# A minibinder for a Myotis lithostathine-like protein

A phenylalanine stands out among the small glycine, alanine and serine residues of one helix in the target, a lithostathine-like protein from Myotis. That helix, a neighbouring strand and nearby loops form the site considered here for a 63-residue minibinder. All structures and binding outcomes are computed estimates, and none has been measured.

Target sequence: RDTMLPPMALPRMSWMLLSCLMLLSQVQGEDTKEESLPKISCPKGSYVFRSHCYALFRTAKTWPDADLTCQKRYSGFLASVLSGAEASFLASLVKNNLNTCDYVWIGLHDPTEGLEPNADGWEWSNRDVMNYSAWEKDPASIPTSGHCGSLSQNSGYLFWKDYNCNEKLAYVCKFKG

Starting binder sequence: QGFNLKDPEDLQAFLQLLEMAGVSKVIKEGFDYKKALKEDDPETMKALKKMFPKEQIEYFKSQ

Each candidate carries one mutation and is compared with the working design, the best one up to that point.

## Glutamine 56 to glutamate

Changing binder glutamine 56 to glutamate is predicted to strengthen binding. The starting binder cannot be placed reliably on the target, whereas this candidate can, with Glu56 in its fourth helix hydrogen bonding to target Ser88. A carboxylate is a good acceptor for a serine hydroxyl, which may help settle the binder. This becomes the working design.

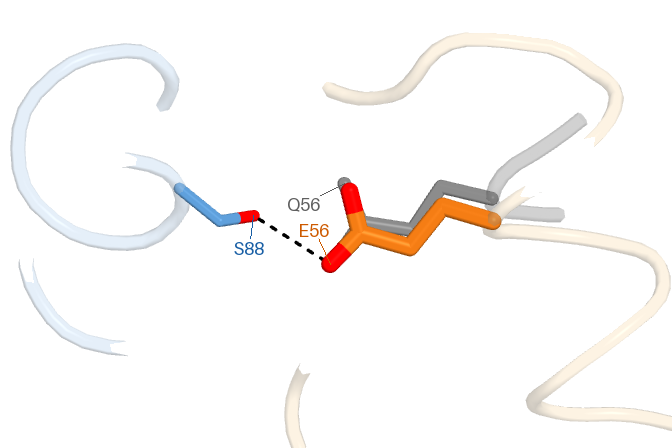
Glutamine 56 to glutamate, with the old side chain in gray, the new one in orange and target Ser88 in blue. These views use one predicted model apiece and draw its polar contacts as dashes; a bond that most other predictions lack is treated as absent in the text.

## Glutamine 1 to alanine

Mutating glutamine 1 to alanine leaves the modelled interaction about as strong as before. The binder shifts its position, but either terminal residue only grazes target Gly84 and Ala85, suggesting that the side chain contributes little. Gln1 stays.

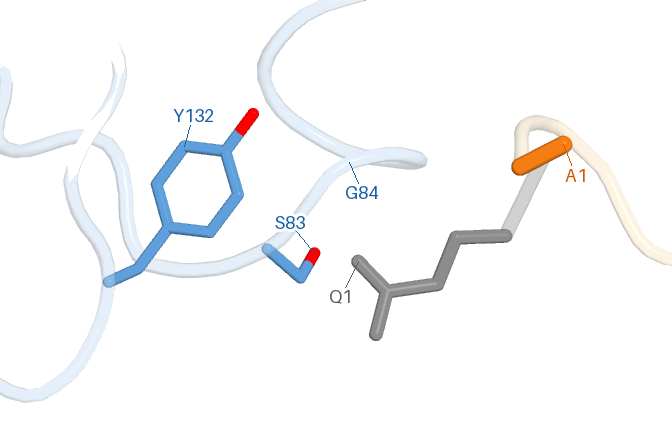
Glutamine 1 to alanine, near target Ser83, Gly84 and Tyr132.

## Methionine 51 to leucine

With methionine 51 to leucine, the modelled interface improves greatly. Both residues, in the binder's third helix, make backbone hydrogen bonds to target Ser92 and Lys95 and rest against Ser92 and Asn96. Elsewhere, binder Leu17 gains contact with target Leu93. The branched, less flexible leucine may seat the helices better, though the unchanged local contacts do not establish this. Leu51 joins Glu56 in the working design.

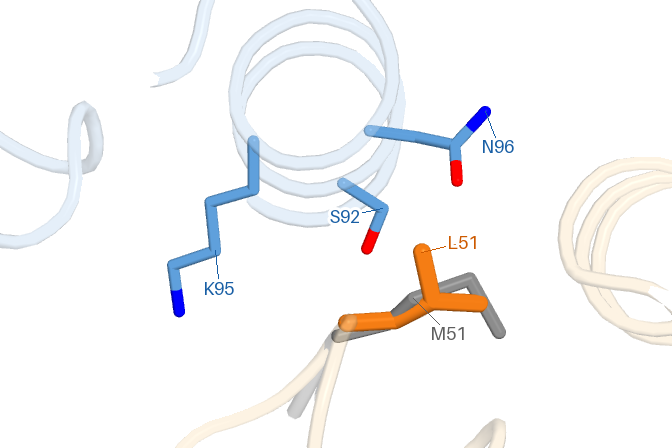
Methionine 51 to leucine, beside target Ser92, Lys95 and Asn96.

## Phenylalanine 52 to leucine

The phenylalanine 52 to leucine candidate is predicted to bind much more weakly. In this binder loop, phenylalanine only brushes target Ser88, Ser92 and Lys95, and leucine brushes the last two. Binder Glu9 and Gln12 gain contacts with target Leu37 and Val48, respectively, but binder Leu17 loses target Leu93 and binder Lys50 loses its packing on target Asn96. The ring may support the surrounding interface indirectly, and it is retained.

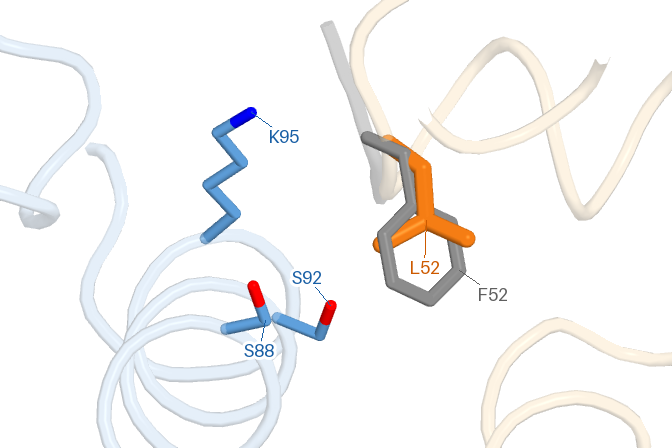
Phenylalanine 52 to leucine, with target Ser88, Ser92 and Lys95.

## Phenylalanine 3 to tyrosine

Phenylalanine 3 to tyrosine makes the modelled interaction far weaker. Phe3, in the binder's N-terminal loop, lies against target Ser88 and Phe89, while the tyrosine candidate has no dependable placement. Its added hydroxyl may lack room or a polar partner. The working design keeps Phe3.

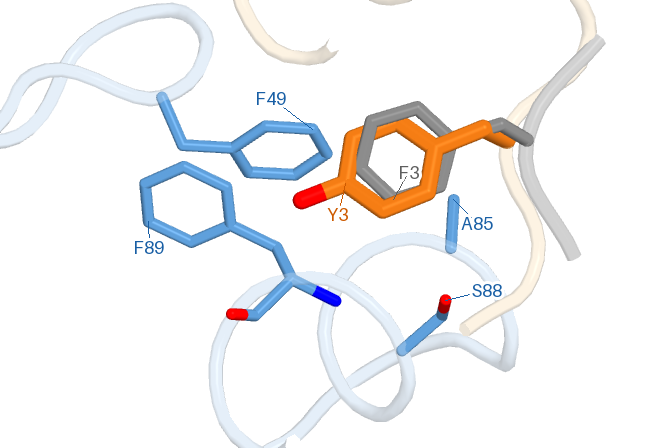
Phenylalanine 3 to tyrosine, overlaid on the earlier pose beside target Phe49, Ala85, Ser88 and Phe89.

## Glutamine 16 to methionine

On mutating glutamine 16 to methionine, the modelled interface deteriorates sharply. From the binder's first helix, Gln16 contacts target Tyr47 and Val48 and hydrogen bonds to the Val48 backbone. Methionine lies against target Tyr47 and Phe89 instead, the binder shifts, and its Leu17 loses target Leu93. Nonpolar packing apparently cannot replace the amide's directional bond to the strand, so Gln16 remains.

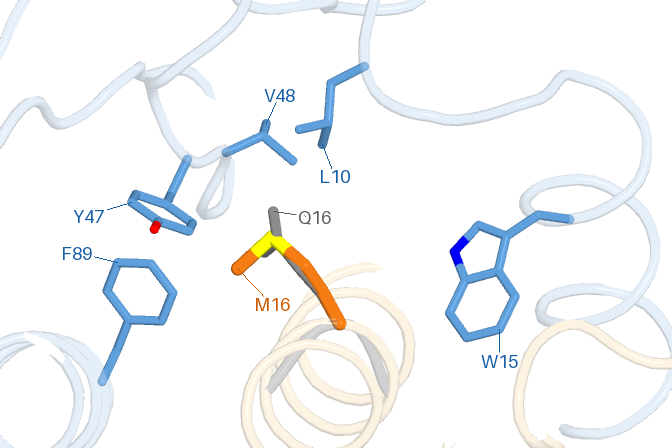
Glutamine 16 to methionine, with the old binder overlaid on the new pose near target Tyr47, Val48 and Phe89.

## Glutamine 1 to methionine

Predicted binding is essentially unchanged by glutamine 1 to methionine. Like glutamine, methionine just skims target Gly84 and Ala85, which offer little surface for a long side chain. Binder Leu51 loses its packing on target Asn96 without evident cost. The mutation is not adopted.

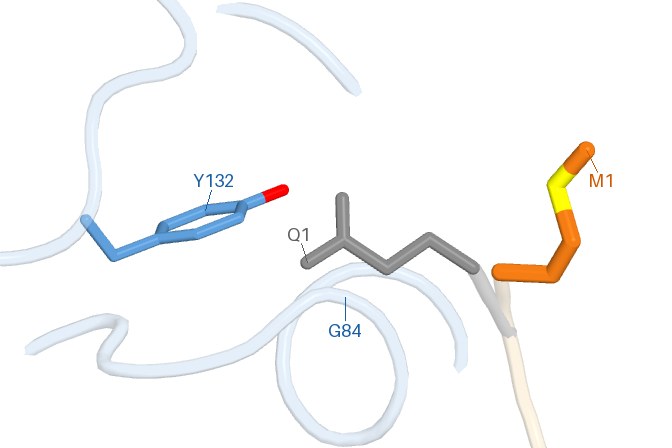
Glutamine 1 to methionine, near target Gly84 and Tyr132.

## Alanine 13 to aspartate

Alanine 13 to aspartate is predicted to weaken binding severely. The methyl group of Ala13, in the binder's first helix, nestles against target Phe49 and Phe89. With aspartate, the model finds no convincing arrangement, probably because a larger, charged group would have to shed water against two aromatic rings. Ala13 is kept.

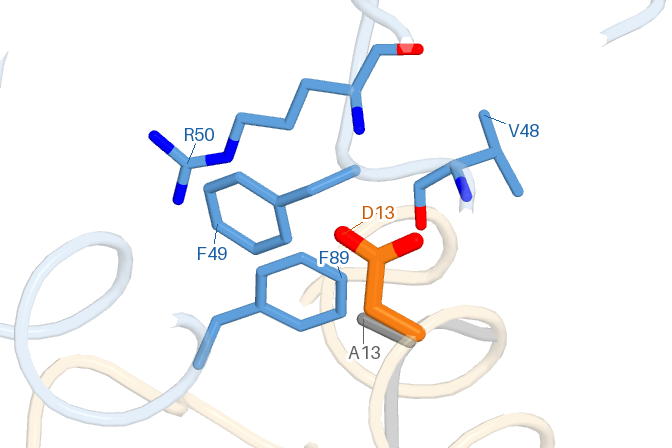
Alanine 13 to aspartate, overlaid on the earlier pose with target Val48, Phe49, Arg50 and Phe89.

## Leucine 51 to glutamate

The modelled interaction gets much weaker with leucine 51 to glutamate. Leucine packs against target Ser92 and Asn96 while its backbone bonds to Ser92 and Lys95, but the glutamate candidate has no reliable pose. Even with that lysine nearby, partly burying a carboxylate is likely to be costly. Leu51 stays.

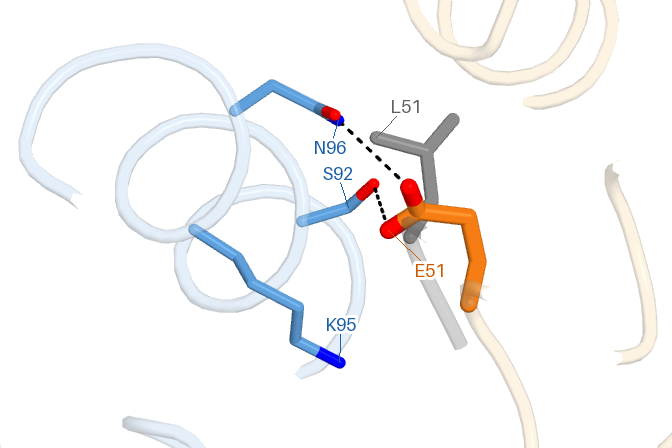
Leucine 51 to glutamate, beside target Ser92, Lys95 and Asn96.

## Leucine 17 to methionine

For leucine 17 to methionine, the prediction is much weaker binding. Leu17 reaches from the binder's first helix to target Phe89, Ser92 and Leu93, whereas with methionine the binder's position becomes uncertain. Both are hydrophobic, so the longer, unbranched shape may be the problem. The mutation is dropped.

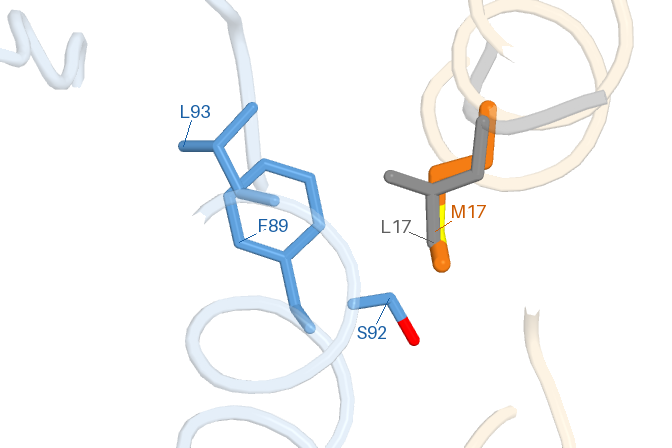
Leucine 17 to methionine, facing target Phe89, Ser92 and Leu93.

## Leucine 17 to isoleucine

Leucine 17 to isoleucine neither strengthens nor weakens predicted binding appreciably. Isoleucine keeps target Phe89 and Ser92 but misses Leu93. Binder Leu51 and Pro53 gain packing on target Lys95 and Leu158, respectively, while binder Lys50 loses packing on target Asn96 and Leu51 loses its backbone bond to Ser92. A compact, branched side chain seems to matter more than the Leu93 contact itself. The working design retains leucine.

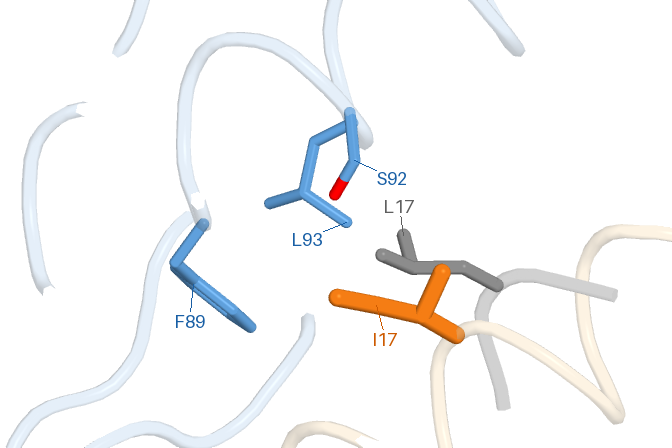
Leucine 17 to isoleucine, facing target Phe89, Ser92 and Leu93.

## Proline 53 to threonine

The modelled interaction gets stronger with proline 53 to threonine. Both residues, in the loop after the binder's third helix, make only glancing contact with target Lys95 and Leu158, so the contacts do not explain the gain. Removing the proline ring may let the loop relax. Thr53 is carried forward with Leu51 and Glu56.

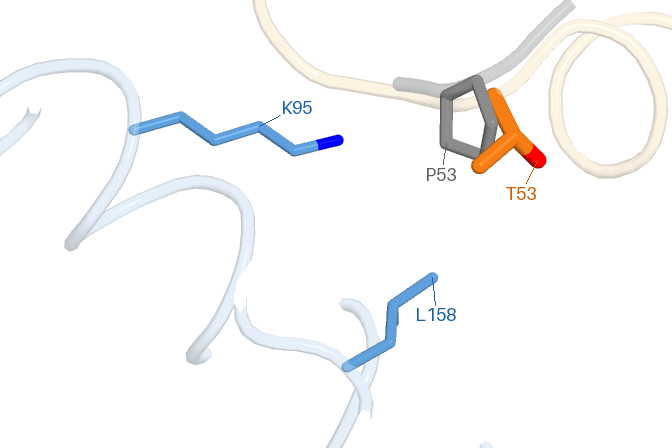
Proline 53 to threonine, near target Lys95 and Leu158.

## Leucine 51 to alanine

With leucine 51 to alanine, the binder is predicted to bind far more weakly and can no longer be placed with confidence. Alanine could in principle make the same backbone bonds to target Ser92 and Lys95, but offers little to pack against Ser92 and Asn96. Alongside the methionine and glutamate results, this suggests a need for nonpolar bulk of the right shape. Leu51 remains.

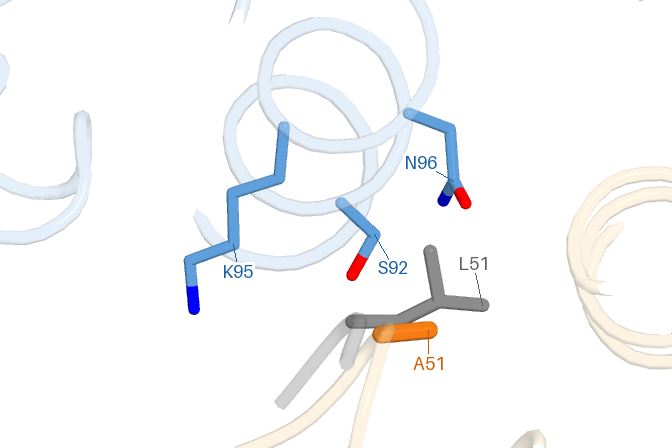
Leucine 51 to alanine, beside target Ser92, Lys95 and Asn96.

## Aspartate 10 to glutamate

The modelled interface holds steady after aspartate 10 to glutamate. Either acid forms a salt bridge from the binder's first helix to target Arg50, and glutamate also packs against Arg50 and Phe49. Binder Asp7 and Glu9 add salt bridges to the same arginine, while binder Phe52 loses target Ser92. Extra partners for one charge may bring diminishing returns. Asp10 stays.

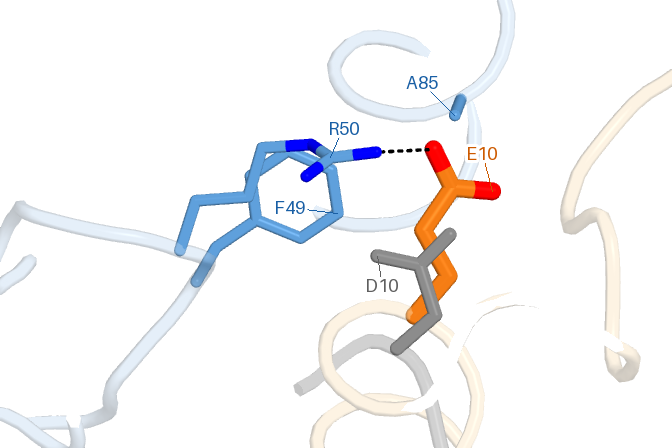
Aspartate 10 to glutamate, with target Phe49, Arg50 and Ala85.

## Serine 24 to lysine

Serine 24 to lysine makes no real difference to predicted binding. Neither residue in this binder loop keeps contact with the target, so the new charge has no apparent partner there. Ser24 is retained.

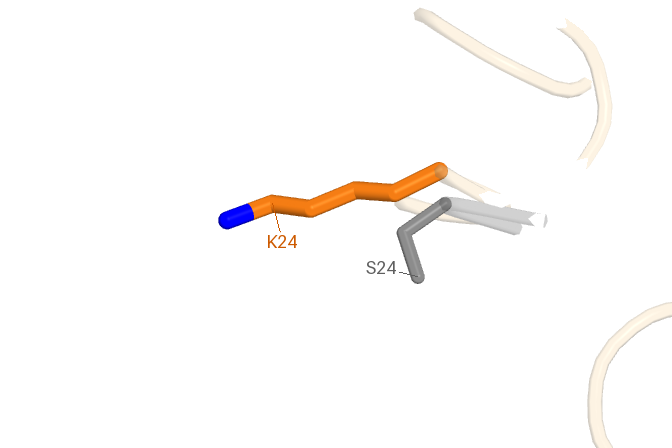
Serine 24 to lysine, with no target residue close enough to draw.

## Isoleucine 27 to valine

The isoleucine 27 to valine candidate is predicted to bind about as tightly as the working design. This loop position also lacks lasting target contact with either side chain, consistent with a methyl group being dispensable. The mutation is not carried forward.

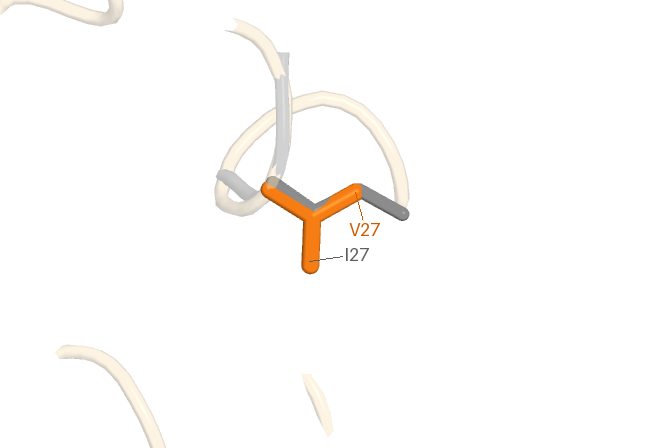
Isoleucine 27 to valine, with the old binder overlaid on the new pose and no target residue close enough to draw.

## Glutamine 1 to tryptophan

Glutamine 1 to tryptophan is predicted to weaken binding. Where glutamine hardly reaches target Gly84 and Ala85, tryptophan packs against Gly84 and Ser88 and hydrogen bonds to the backbones of Gly84 and Ala85. Binder Gly2 gains a backbone hydrogen bond to target Arg50, but binder Phe52 loses target Ser92. The added contacts do not explain the decline, though the bulky ring may disturb the fit elsewhere. Gln1 is kept.

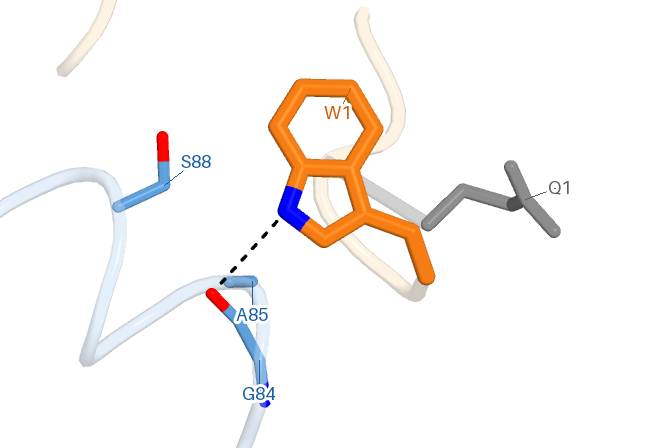
Glutamine 1 to tryptophan, beside target Gly84, Ala85 and Ser88.

## Methionine 20 to glutamine

The modelled interface deteriorates greatly with methionine 20 to glutamine. Met20, in the binder's first helix, lies against target Tyr47, Leu93 and Asn96. The glutamine candidate adopts a different pose, in which the new residue contacts target Pro43 and hydrogen bonds to the backbone of Lys176. A polar amide probably suits the original, largely hydrophobic patch poorly. Met20 stays.

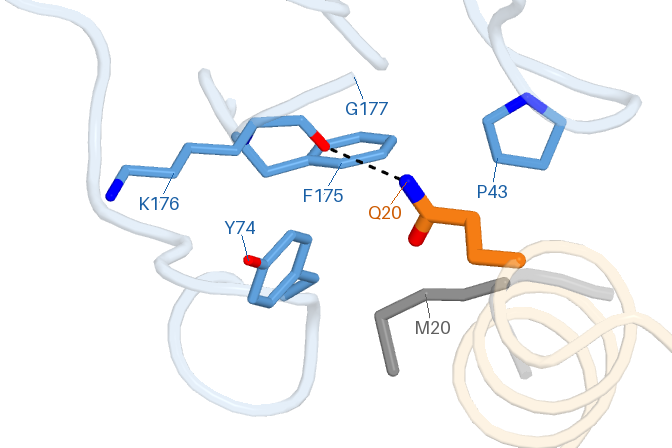
Methionine 20 to glutamine, with the old binder overlaid on the new pose near target Pro43, Tyr74, Phe175 and Lys176.

## Glutamine 12 to valine

After glutamine 12 to valine, the modelled interaction is much the same. Both side chains, in the binder's first helix, only skirt target Val48, so added hydrophobicity seems to have little to act on. The working design is unchanged.

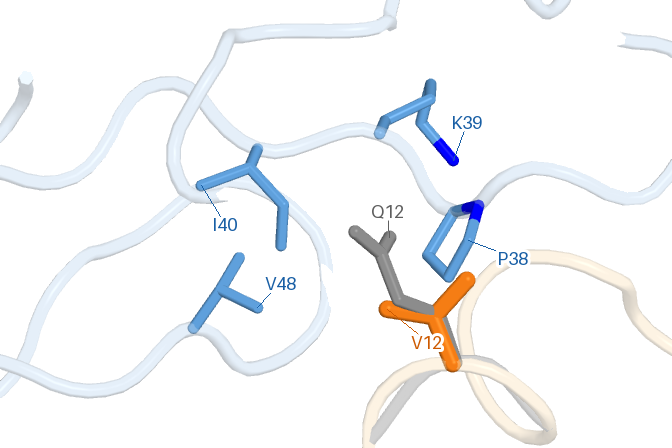
Glutamine 12 to valine, with the old binder overlaid on the new pose near target Pro38, Lys39, Ile40 and Val48.

## What this target wants from a binder

The best design combines glutamine 56 to glutamate, methionine 51 to leucine and proline 53 to threonine. It has a confidently modelled interface and is predicted to bind far more tightly than the starting binder.

Final binder sequence: QGFNLKDPEDLQAFLQLLEMAGVSKVIKEGFDYKKALKEDDPETMKALKKLFTKEEIEYFKSQ

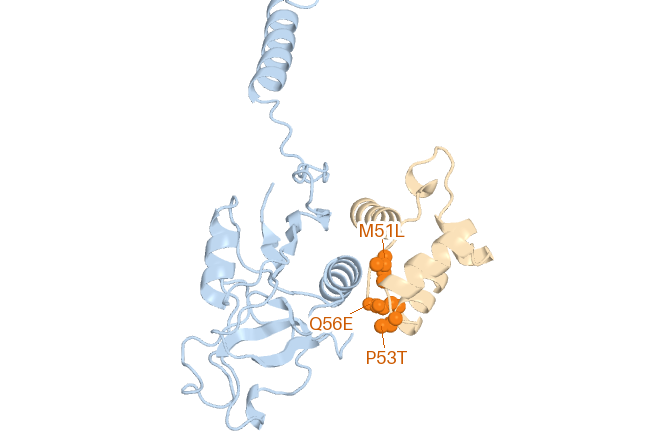
The final complex, with the target in pale blue, the binder in pale orange and the side chains that differ from the start as orange spheres.

The predictions favor closely fitted nonpolar side chains over target Tyr47, Phe49, Phe89 and Leu93. Binder Phe3 and the small Ala13 meet the two phenylalanines, a branched leucine or isoleucine at binder position 17 covers Phe89 and Ser92, and binder Met20 spans Tyr47, Leu93 and Asn96. Along the target helix, the preference is for leucine at binder position 51, followed by phenylalanine at 52 and threonine rather than proline at 53.

Polar contacts border this core. The models favor binder Gln16 bonding to the target Val48 backbone and binder Glu56 bonding to target Ser88, and accept either acid at binder position 10 opposite target Arg50. Binder Lys50 also hydrogen bonds to target Asn96, though no mutation tests its importance. Binder positions 12, 24 and 27 tolerate the substitutions tried.

The predictions argue against added polarity or charge at binder positions 3, 13, 20 and 51, methionine at 16 or 17, smaller side chains at 51 or 52, and tryptophan at the N-terminus. Overall, they favor a well-fitted core over simply adding contacts at its edge.